# Fitting a nanobody to a helical patch on corrinoid adenosyltransferase

This site on a Bacteroidales corrinoid adenosyltransferase mixed nonpolar side chains with positive charges and exposed backbone. The problem was to cover it without stripping polar groups of water and leaving them unpaired. All structures and outcomes here came from computation, not experiment.

Target sequence: MKIYTKRGDSGFTHLSDGTEVSKNDCCIEACGALDELNSHVGLLVALLSEESSRSQSAVIGQLHEVQRRLFVIGSALSGASLSVSLSDIEALSAIEAAIDRLQSHLPPWCGFVLPGGCRSAAQAHVCRSVCRRVERCVVSAGGEEYLSYLNRLSDFFFLLALFLNQIKGFCEIKW

Starting nanobody: QVQLVESGGGLVQPGRSLRLSCAASGYTLDDQDVAWYRQAPGKQRELVASIYGSGYTNYADSVKGRFTISRDNGKNTVYLQMNSLKPEDTAVYYCNVILDDYWGQGTQVTVSS

Backbone model:
Amino acid sequence: MKIYTKRGDSGFTHLSDGTEVSKNDCCIEACGALDELNSHVGLLVALLSEESSRSQSAVIGQLHEVQRRLFVIGSALSGASLSVSLSDIEALSAIEAAIDRLQSHLPPWCGFVLPGGCRSAAQAHVCRSVCRRVERCVVSAGGEEYLSYLNRLSDFFFLLALFLNQIKGFCEIKW
Amino acid sequence: QVQLVESGGGLVQPGRSLRLSCAASGYTLDDQDVAWYRQAPGKQRELVASIYGSGYTNYADSVKGRFTISRDNGKNTVYLQMNSLKPEDTAVYYCNVILDDYWGQGTQVTVSS
């Protein structure tokens, strides 16, 4: 089977329910943004795998769950019905628990920080900023039911960036 | 089966020292991120000190300069040296592998005259 198909060549594509829309439609843009974020998360996983023998396995596992959830959201916006192991409520609870665990290992923080630090923390900041754009794209596509998760996800990436710097001894640069 | 066992707690007078130990079995602590937490009666559990696989350490402001976290990989153990103890340090102390669910049973530290 060829990796490419010609379904998109006409300047139109299809939602999973068969509805034909233009390639510039809000749903197409949101699915593309979700795929972009998912690829950035994949890079973050790769950086963590290179930097740690085993100490980051819980973080990597959580990032894989994020990637699966981003795929579910994109499929739902395309009108697909996927068999999934977690409901929307369960996924939201899981990311909130991950946020709480990260916060318990970080000092209280106030003020602004410059995005950066070690490579994995910098990539987590990229994921954070892309996630915020994805959130706006999903609103435009009518995916309001996923906004709480995406909002939490950007908070998760922020805290993860702080955590990754802390465990490697990088000091945050305050604004 | 993974077990974390805290030990070294007790009753001490203010200004004295204790050393807590967190020994692991069924789990290797060598390159893991490990933290000490404490919980006083009626309060939420709070982070006290962390030691990371990198060797970097971090401390809560309330214990900075008085407590030292360290690791002995040969004994699969993490330590918390607590100097200049104050009544405010009275709590149950727990060790935990950071971001995992592995917790010990806790060891009581009471600082009282």
């Amino acid at each position: 089977m060829k990796i490419y198909t010609k379904r998109g060549d006409s300047g139109f594509t299809h939602l999973s329910d068969g509805t034909e829309v233009s390639k510039n439609d809000c749903c197409i843009e949101a699915c593309g943004a979700l795929d972009e974020l998912n690829s950035h998360v994949g890079l973050l996983v790769a950086l963590l795998s290179e930097e740690s023998s085993r100490s980051q396995s819980a973080v990597i596992g959580q990032l894989h769950e994020v990637q699966r959830r981003l795929f579910v959201i994109g499929s739902a916006l395309s009108g697909a019905s996927l068999s999934v192991s977690l409901s929307d409520i369960e996924a939201l609870s899981a990311i909130e628990a991950a946020i709480d665990r990260l916060q318990s290992h970080l000092p209280p923080w106030c003020g602004f920080v410059l995005p950066g630090g070690c490579r994995s923390a910098a990539q987590a900041h990229v994921c954070r900023s892309v996630c915020r754009r994805v959130e706006r794209c999903v609103v435009s596509a009518g995916g309001e039911e996923y906004l709480s998760y995406l909002n939490r996800l950007s908070d998760f990436f922020f805290l993860l960036a702080l955590f990754l710097n802390q465990i490697k001894g990088f000091c945050e640069i305050k604004w | 089966q993974v077990q974390l066992v805290e030990s070294g707690g007790g009753l001490v007078q203010p200004g004295r020292s204790l050393r807590l130990s967190c020994a692991a079995s069924g789990y290797t602590l060598d390159d893991q991120d490990v933290a000490w937490y404490r919980q006083a009666p009626g309060k939420q559990r709070e982070l006290v000190a962390s030691i990371y696989g990198s060797g970097y350490t971090n401390y809560a402001d309330s214990v900075k300069g008085r407590f030292t976290i360290s690791r002995d990989n040969g004994k699969n153990t993490v330590y918390l040296q607590m100097n200049s103890l104050k009544p405010e340090d009275t709590a149950v102390y727990y060790c935990n592998v950071i971001l995992d669910d592995y917790w010990g049973q806790g060891t009581q530290v009471t600082v009282s005259s």

Numbering is sequential along each chain and follows no antibody scheme. Every edit was made in the binder, on the running best.

## CDR2 and the target's Gln166

The first variant carried Y52D. Binder Tyr52 had hydrogen-bonded to target Gln166 and rested against it and Ile167. Once Y52D was made, the predicted interaction was undermined. No reliable pose emerged, perhaps because a short, charged aspartate could not replace the ring's packing.

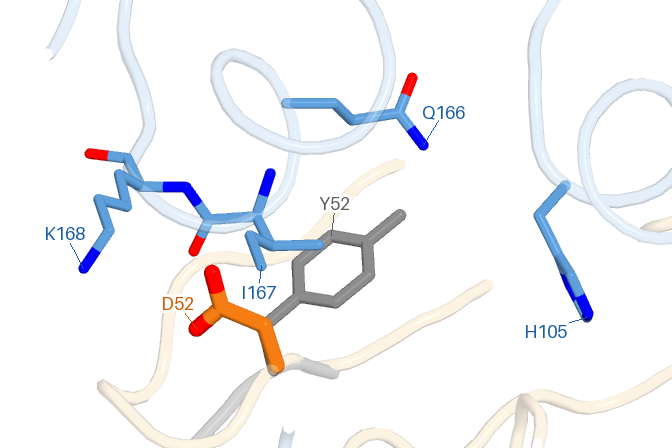
Y52D, overlaid on the earlier pose, with the old side chain gray, the new one orange and target His105, Gln166 and Ile167 blue. Each close-up shows one of several predicted models, with close polar atoms joined by dashes; the discussion ignores those that don't recur across predictions.

N58I replaced an asparagine that grazed target Pro107 and Gln166. The binder with N58I was predicted to be comparable to the running best, and the edit was not kept. Isoleucine settled against Gln166, apparently adding little.

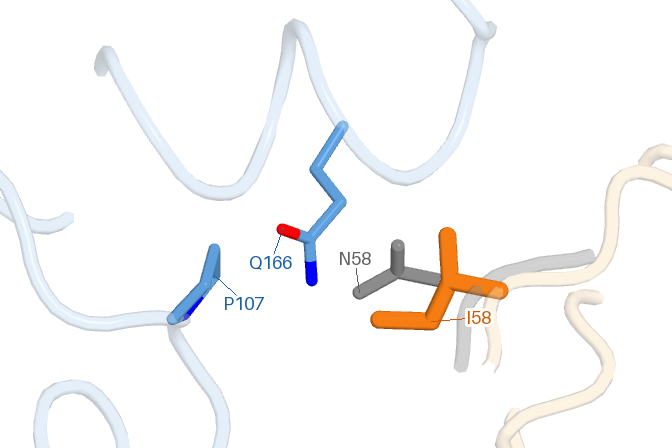
N58I beside target Pro107 and Gln166.

Y56N removed a ring that lay against target Gln166 and Gly169. Its computed effect on binding was favorable, and the variant became the running best. Asn56 hydrogen-bonded to the backbone of target Ile167, suggesting that a small polar group suited this helix end. Elsewhere, binder Asp101 gained contact with target Arg101, while binder Leu99 lost Arg101 and Leu102.

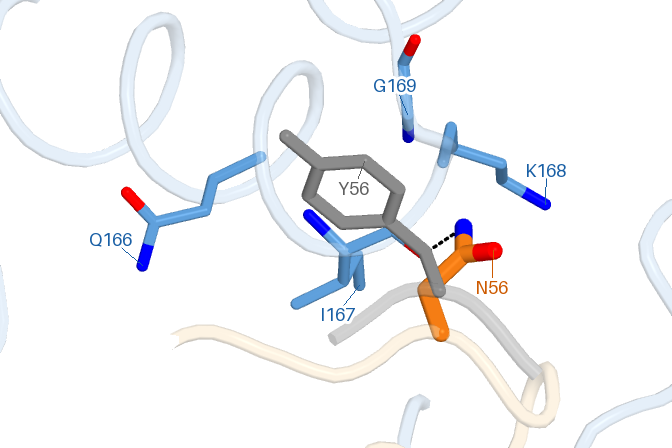
Y56N near target Gln166, Ile167, Lys168 and Gly169.

## CDR3 and its neighboring loops

Q32L, D33N and L99F came together. Binder Gln32 had leaned on target Arg54, Asp33 had brushed Ser55, Phe163 and Ile167, and Leu99 had touched Phe163. With these edits, the modelled interaction was strengthened, and all three were carried forward. Leu32 and Asn33 kept their predecessors' contacts, while Phe99 reached target Val59, Arg101, Leu102 and Phe163, and binder Asp101 left Arg101. The ring plausibly filled a largely nonpolar hollow, though its contribution was not isolated.

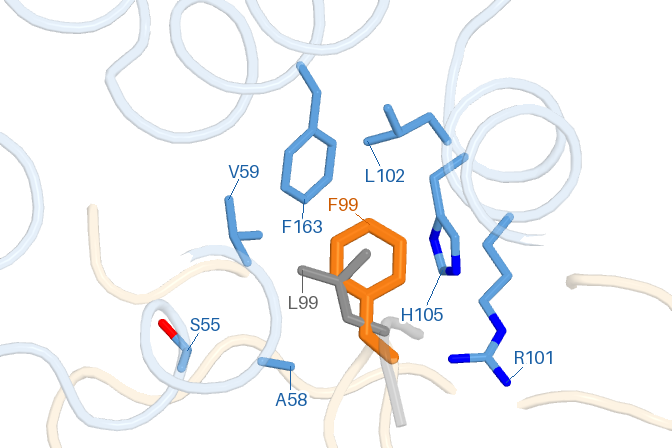
L99F among target Val59, Arg101, Leu102 and Phe163.

The next variant combined D30N, Y52F and F99W. Binder Asp30 had skimmed target Arg54, Tyr52 had held Gln166 and Ile167, and Phe99 had occupied the hollow. This binder was predicted to be weaker than the running best. Trp99 added target Ala58 and Gln62, Phe52 kept packing but lost its hydrogen bond, and Asn30 made no lasting contact. Other CDR2 hydrogen bonds rearranged, and binder Thr28 and Leu32 released Arg54. The losses may have outweighed the broader packing.

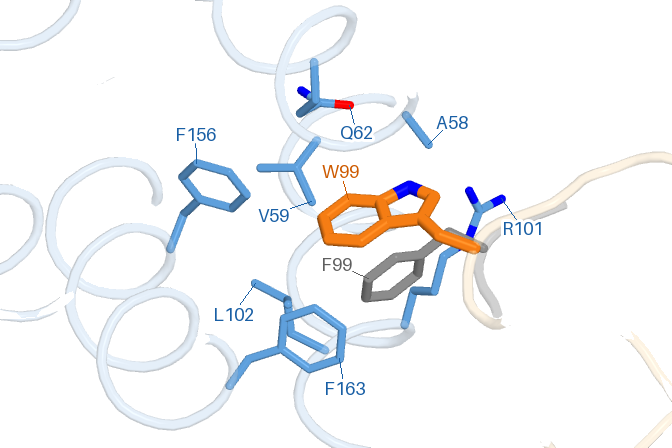
F99W among target Ala58, Val59, Gln62, Leu102 and Phe163.

L32W, Y52M and F99A changed the residues lying against target Arg54, Gln166 and Ile167, and the hollow, respectively. Their predicted effect was strongly unfavorable. The variant could not be placed with confidence. Removing two interface rings was a likely cause, but the bulky Trp32 could also have contributed.

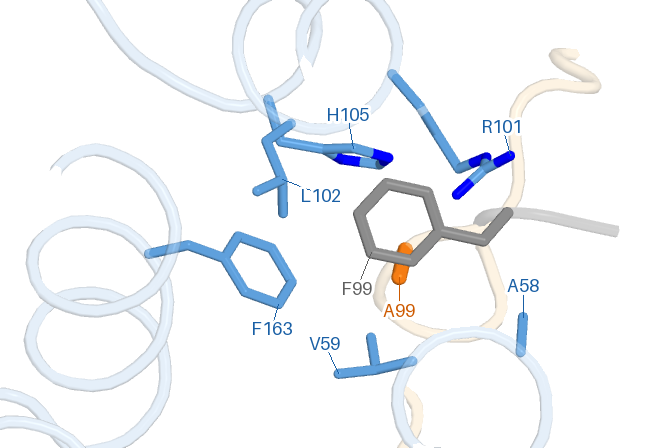
F99A with target Val59, Arg101, Leu102 and Phe163.

S50K lengthened a CDR2 residue that only just reached target His105. Once it was made, the predicted interaction was severely undermined. No dependable pose remained. A long, charged lysine may have lacked room beside His105, which the binder's framework already contacted.

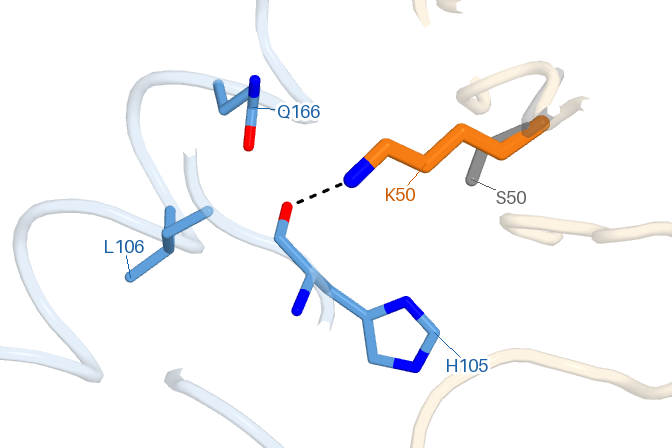
S50K near target His105, Leu106 and Gln166.

## CDR1 and the target's Arg54

D30S, L32R and F99L altered binder Asp30 and Leu32, both beside target Arg54, and Phe99 in the hollow. The resulting binder was expected to be weaker than the running best. Ser30 still grazed Arg54. Arg32 hydrogen-bonded to target Ser57 and the Arg54 backbone but brought like charges together. Binder Leu99 lacked the Val59 contact, and Thr28 lost its backbone hydrogen bond to Arg54. Repulsion and reduced packing were both plausible costs.

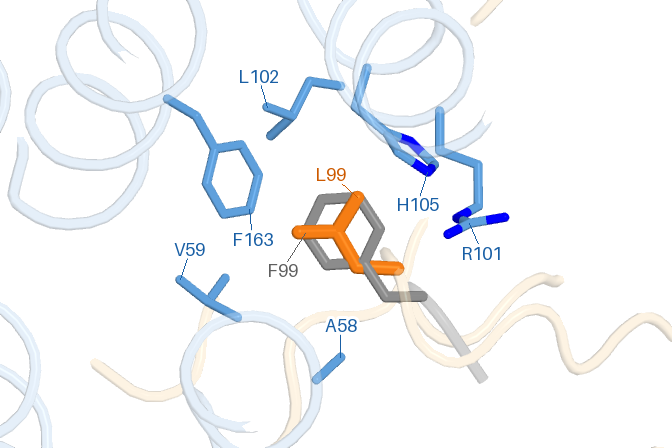
F99L with target Val59, Arg101, Leu102 and Phe163.

L32E put a negative charge where leucine had rested on target Arg54. The computed verdict on binding was unfavorable. Glu32 touched target Ser53 and Arg54 and hydrogen-bonded to the latter's backbone, but formed no salt bridge. Binder Val2, Asn33 and Ile98 gained contacts, while Thr28 again lost its hydrogen bond. The gains may not have repaid that loss and the cost of partly drying a carboxylate.

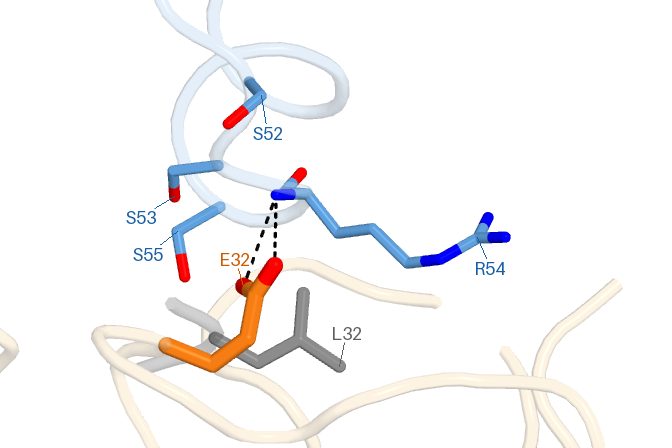
L32E beside target Ser53, Arg54 and Ser55.

N33F replaced an asparagine in light contact with target Ser55, Phe163 and Ile167. With this edit, the modelled interaction was greatly weakened. No trustworthy pose was found, so the space may have been too tight for a ring, despite its nonpolar neighbors.

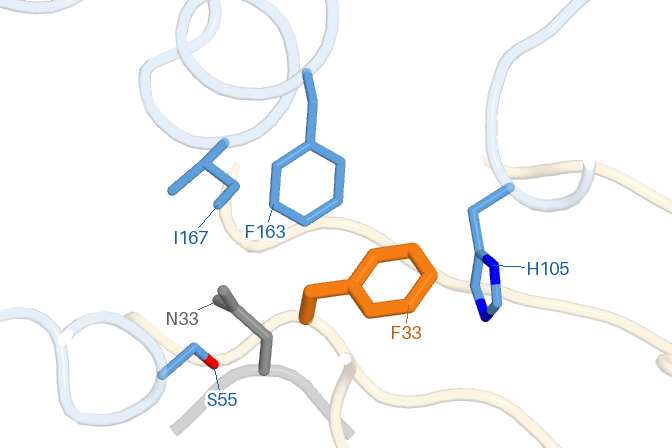
N33F near target Ser55, His105, Phe163 and Ile167.

Y27F, L32F and Y52Q followed. Binder Tyr27 had brushed target Arg54, Leu32 had pressed against it, and Tyr52 had engaged Gln166 and Ile167. This binder was predicted to be far weaker than the running best. Its placement was uncertain, so contacts could not explain the result, though it echoed the earlier variants lacking Tyr52.

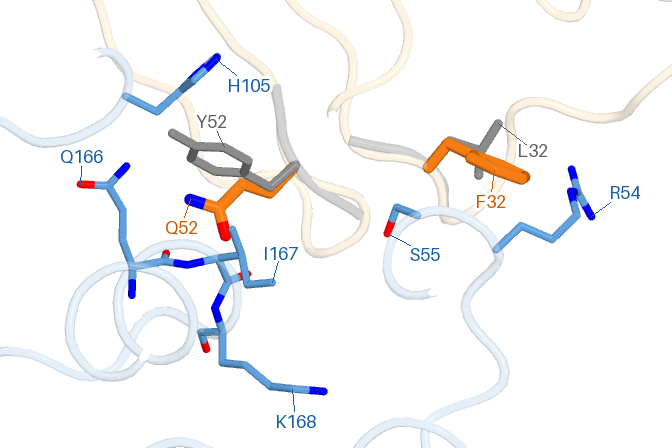
Y52Q and L32F, overlaid on the earlier pose, with target Arg54, Gln166 and Ile167.

## The helices bearing target His105 and Ile167

I98N exchanged a CDR3 isoleucine that lay against target His105 for asparagine. Its predicted effect was strongly unfavorable. The pose shifted, Asn98 met target Ser55 instead, and binder Phe99 lost Val59, Arg101 and Leu102. Ile98 had probably braced the loop so that its neighbor could reach the hollow.

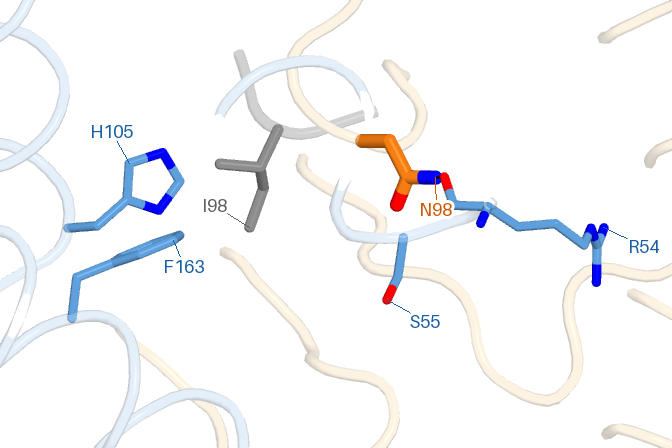
I98N with target Ser55, His105 and Phe163.

F99Y added a hydroxyl to the ring that contacted target Val59, Arg101, Leu102 and Phe163. Once it was made, the computed interaction was undermined. Tyr99 gained target Ala58 and Gln62 but lost Phe163. The hydroxyl found no hydrogen bond to the target and may have displaced the ring.

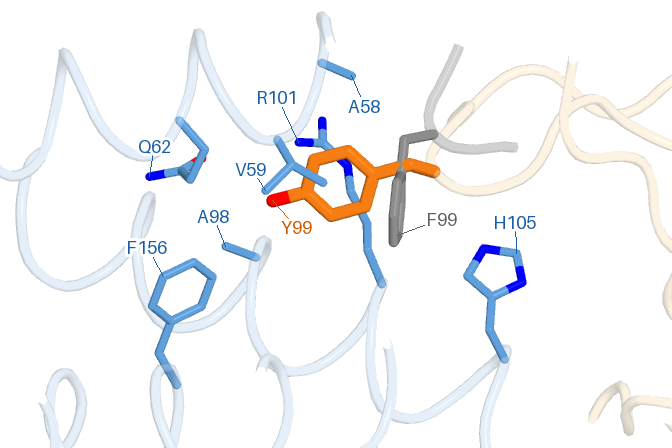
F99Y among target Ala58, Val59, Gln62 and Arg101.

D31L, Y52W and F99H were made together. The backbone of binder Asp31 had hydrogen-bonded to target Ser53, Tyr52 had held Gln166 and Ile167, and Phe99 had filled the hollow. This binder was expected to be much weaker than the running best. It had no reliable pose. Extra bulk at 52 or polarity at 99 could have been responsible, but the three edits could not be separated.

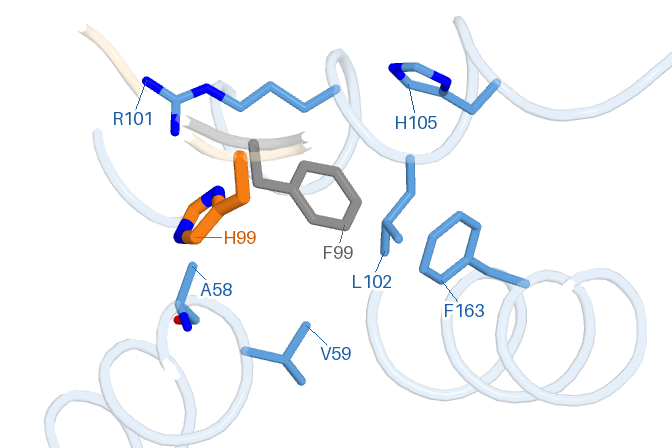
F99H, overlaid on the earlier pose, with target Val59, Leu102 and Phe163.

S54T added a methyl group to a CDR2 serine that hydrogen-bonded to the backbone of target Ile167. Its predicted effect was strongly favorable, and the variant became the running best. Thr54 kept the bond and also packed against Ile167, while binder Phe99 gained target His105. The methyl probably supplied nonpolar contact while steadying the hydroxyl.

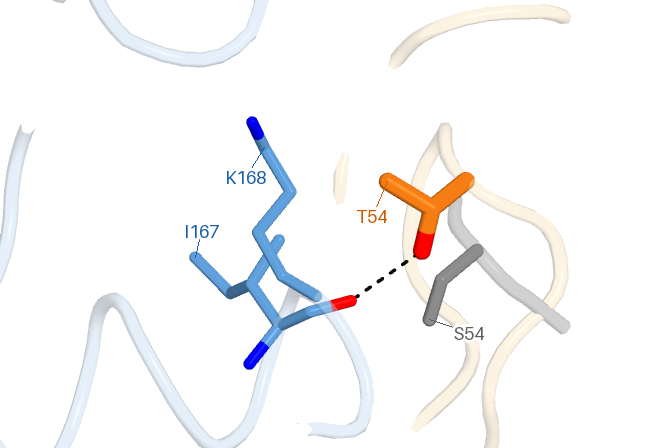
S54T beside target Ile167 and Lys168.

## The whole interface

The best design overall carried Q32L, D33N, S54T, Y56N and L99F. It had a confidently modelled interface and was predicted to bind far better than the start.

Final sequence: QVQLVESGGGLVQPGRSLRLSCAASGYTLDDLNVAWYRQAPGKQRELVASIYGTGNTNYADSVKGRFTISRDNGKNTVYLQMNSLKPEDTAVYYCNVIFDDYWGQGTQVTVSS

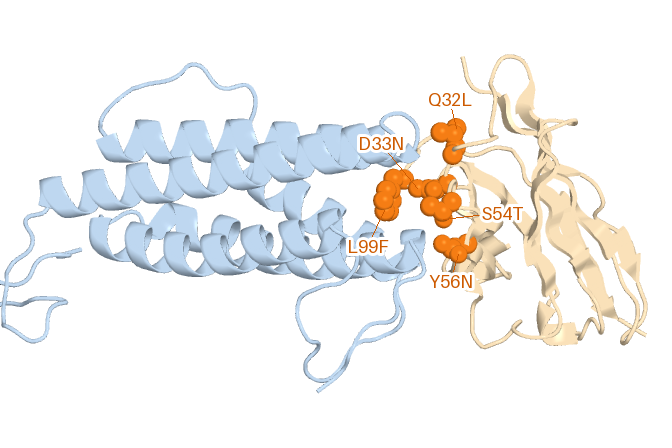
The final complex, with the target pale blue, the binder pale orange and side chains that differ from the start as orange spheres.

The predictions favored a nonpolar CDR3 core, with binder Phe99 in the hollow around target Val59, Leu102 and Phe163, and Ile98 joining framework Tyr37 and Leu47 against target His105. In CDR2, they favored Tyr52 on target Gln166 and the small polar Thr54 and Asn56 bonding to backbone around Ile167. Binder Leu32 rested on target Arg54, and the Thr28 backbone hydrogen-bonded to it. Binder Asp31 and Asp101 formed salt bridges with target Arg54 and Arg101, respectively, though neither was tested alone.

The predictions argued against charge at binder position 32, large side chains at 33 or 50, polar groups at 98 or 99, and replacing Tyr52.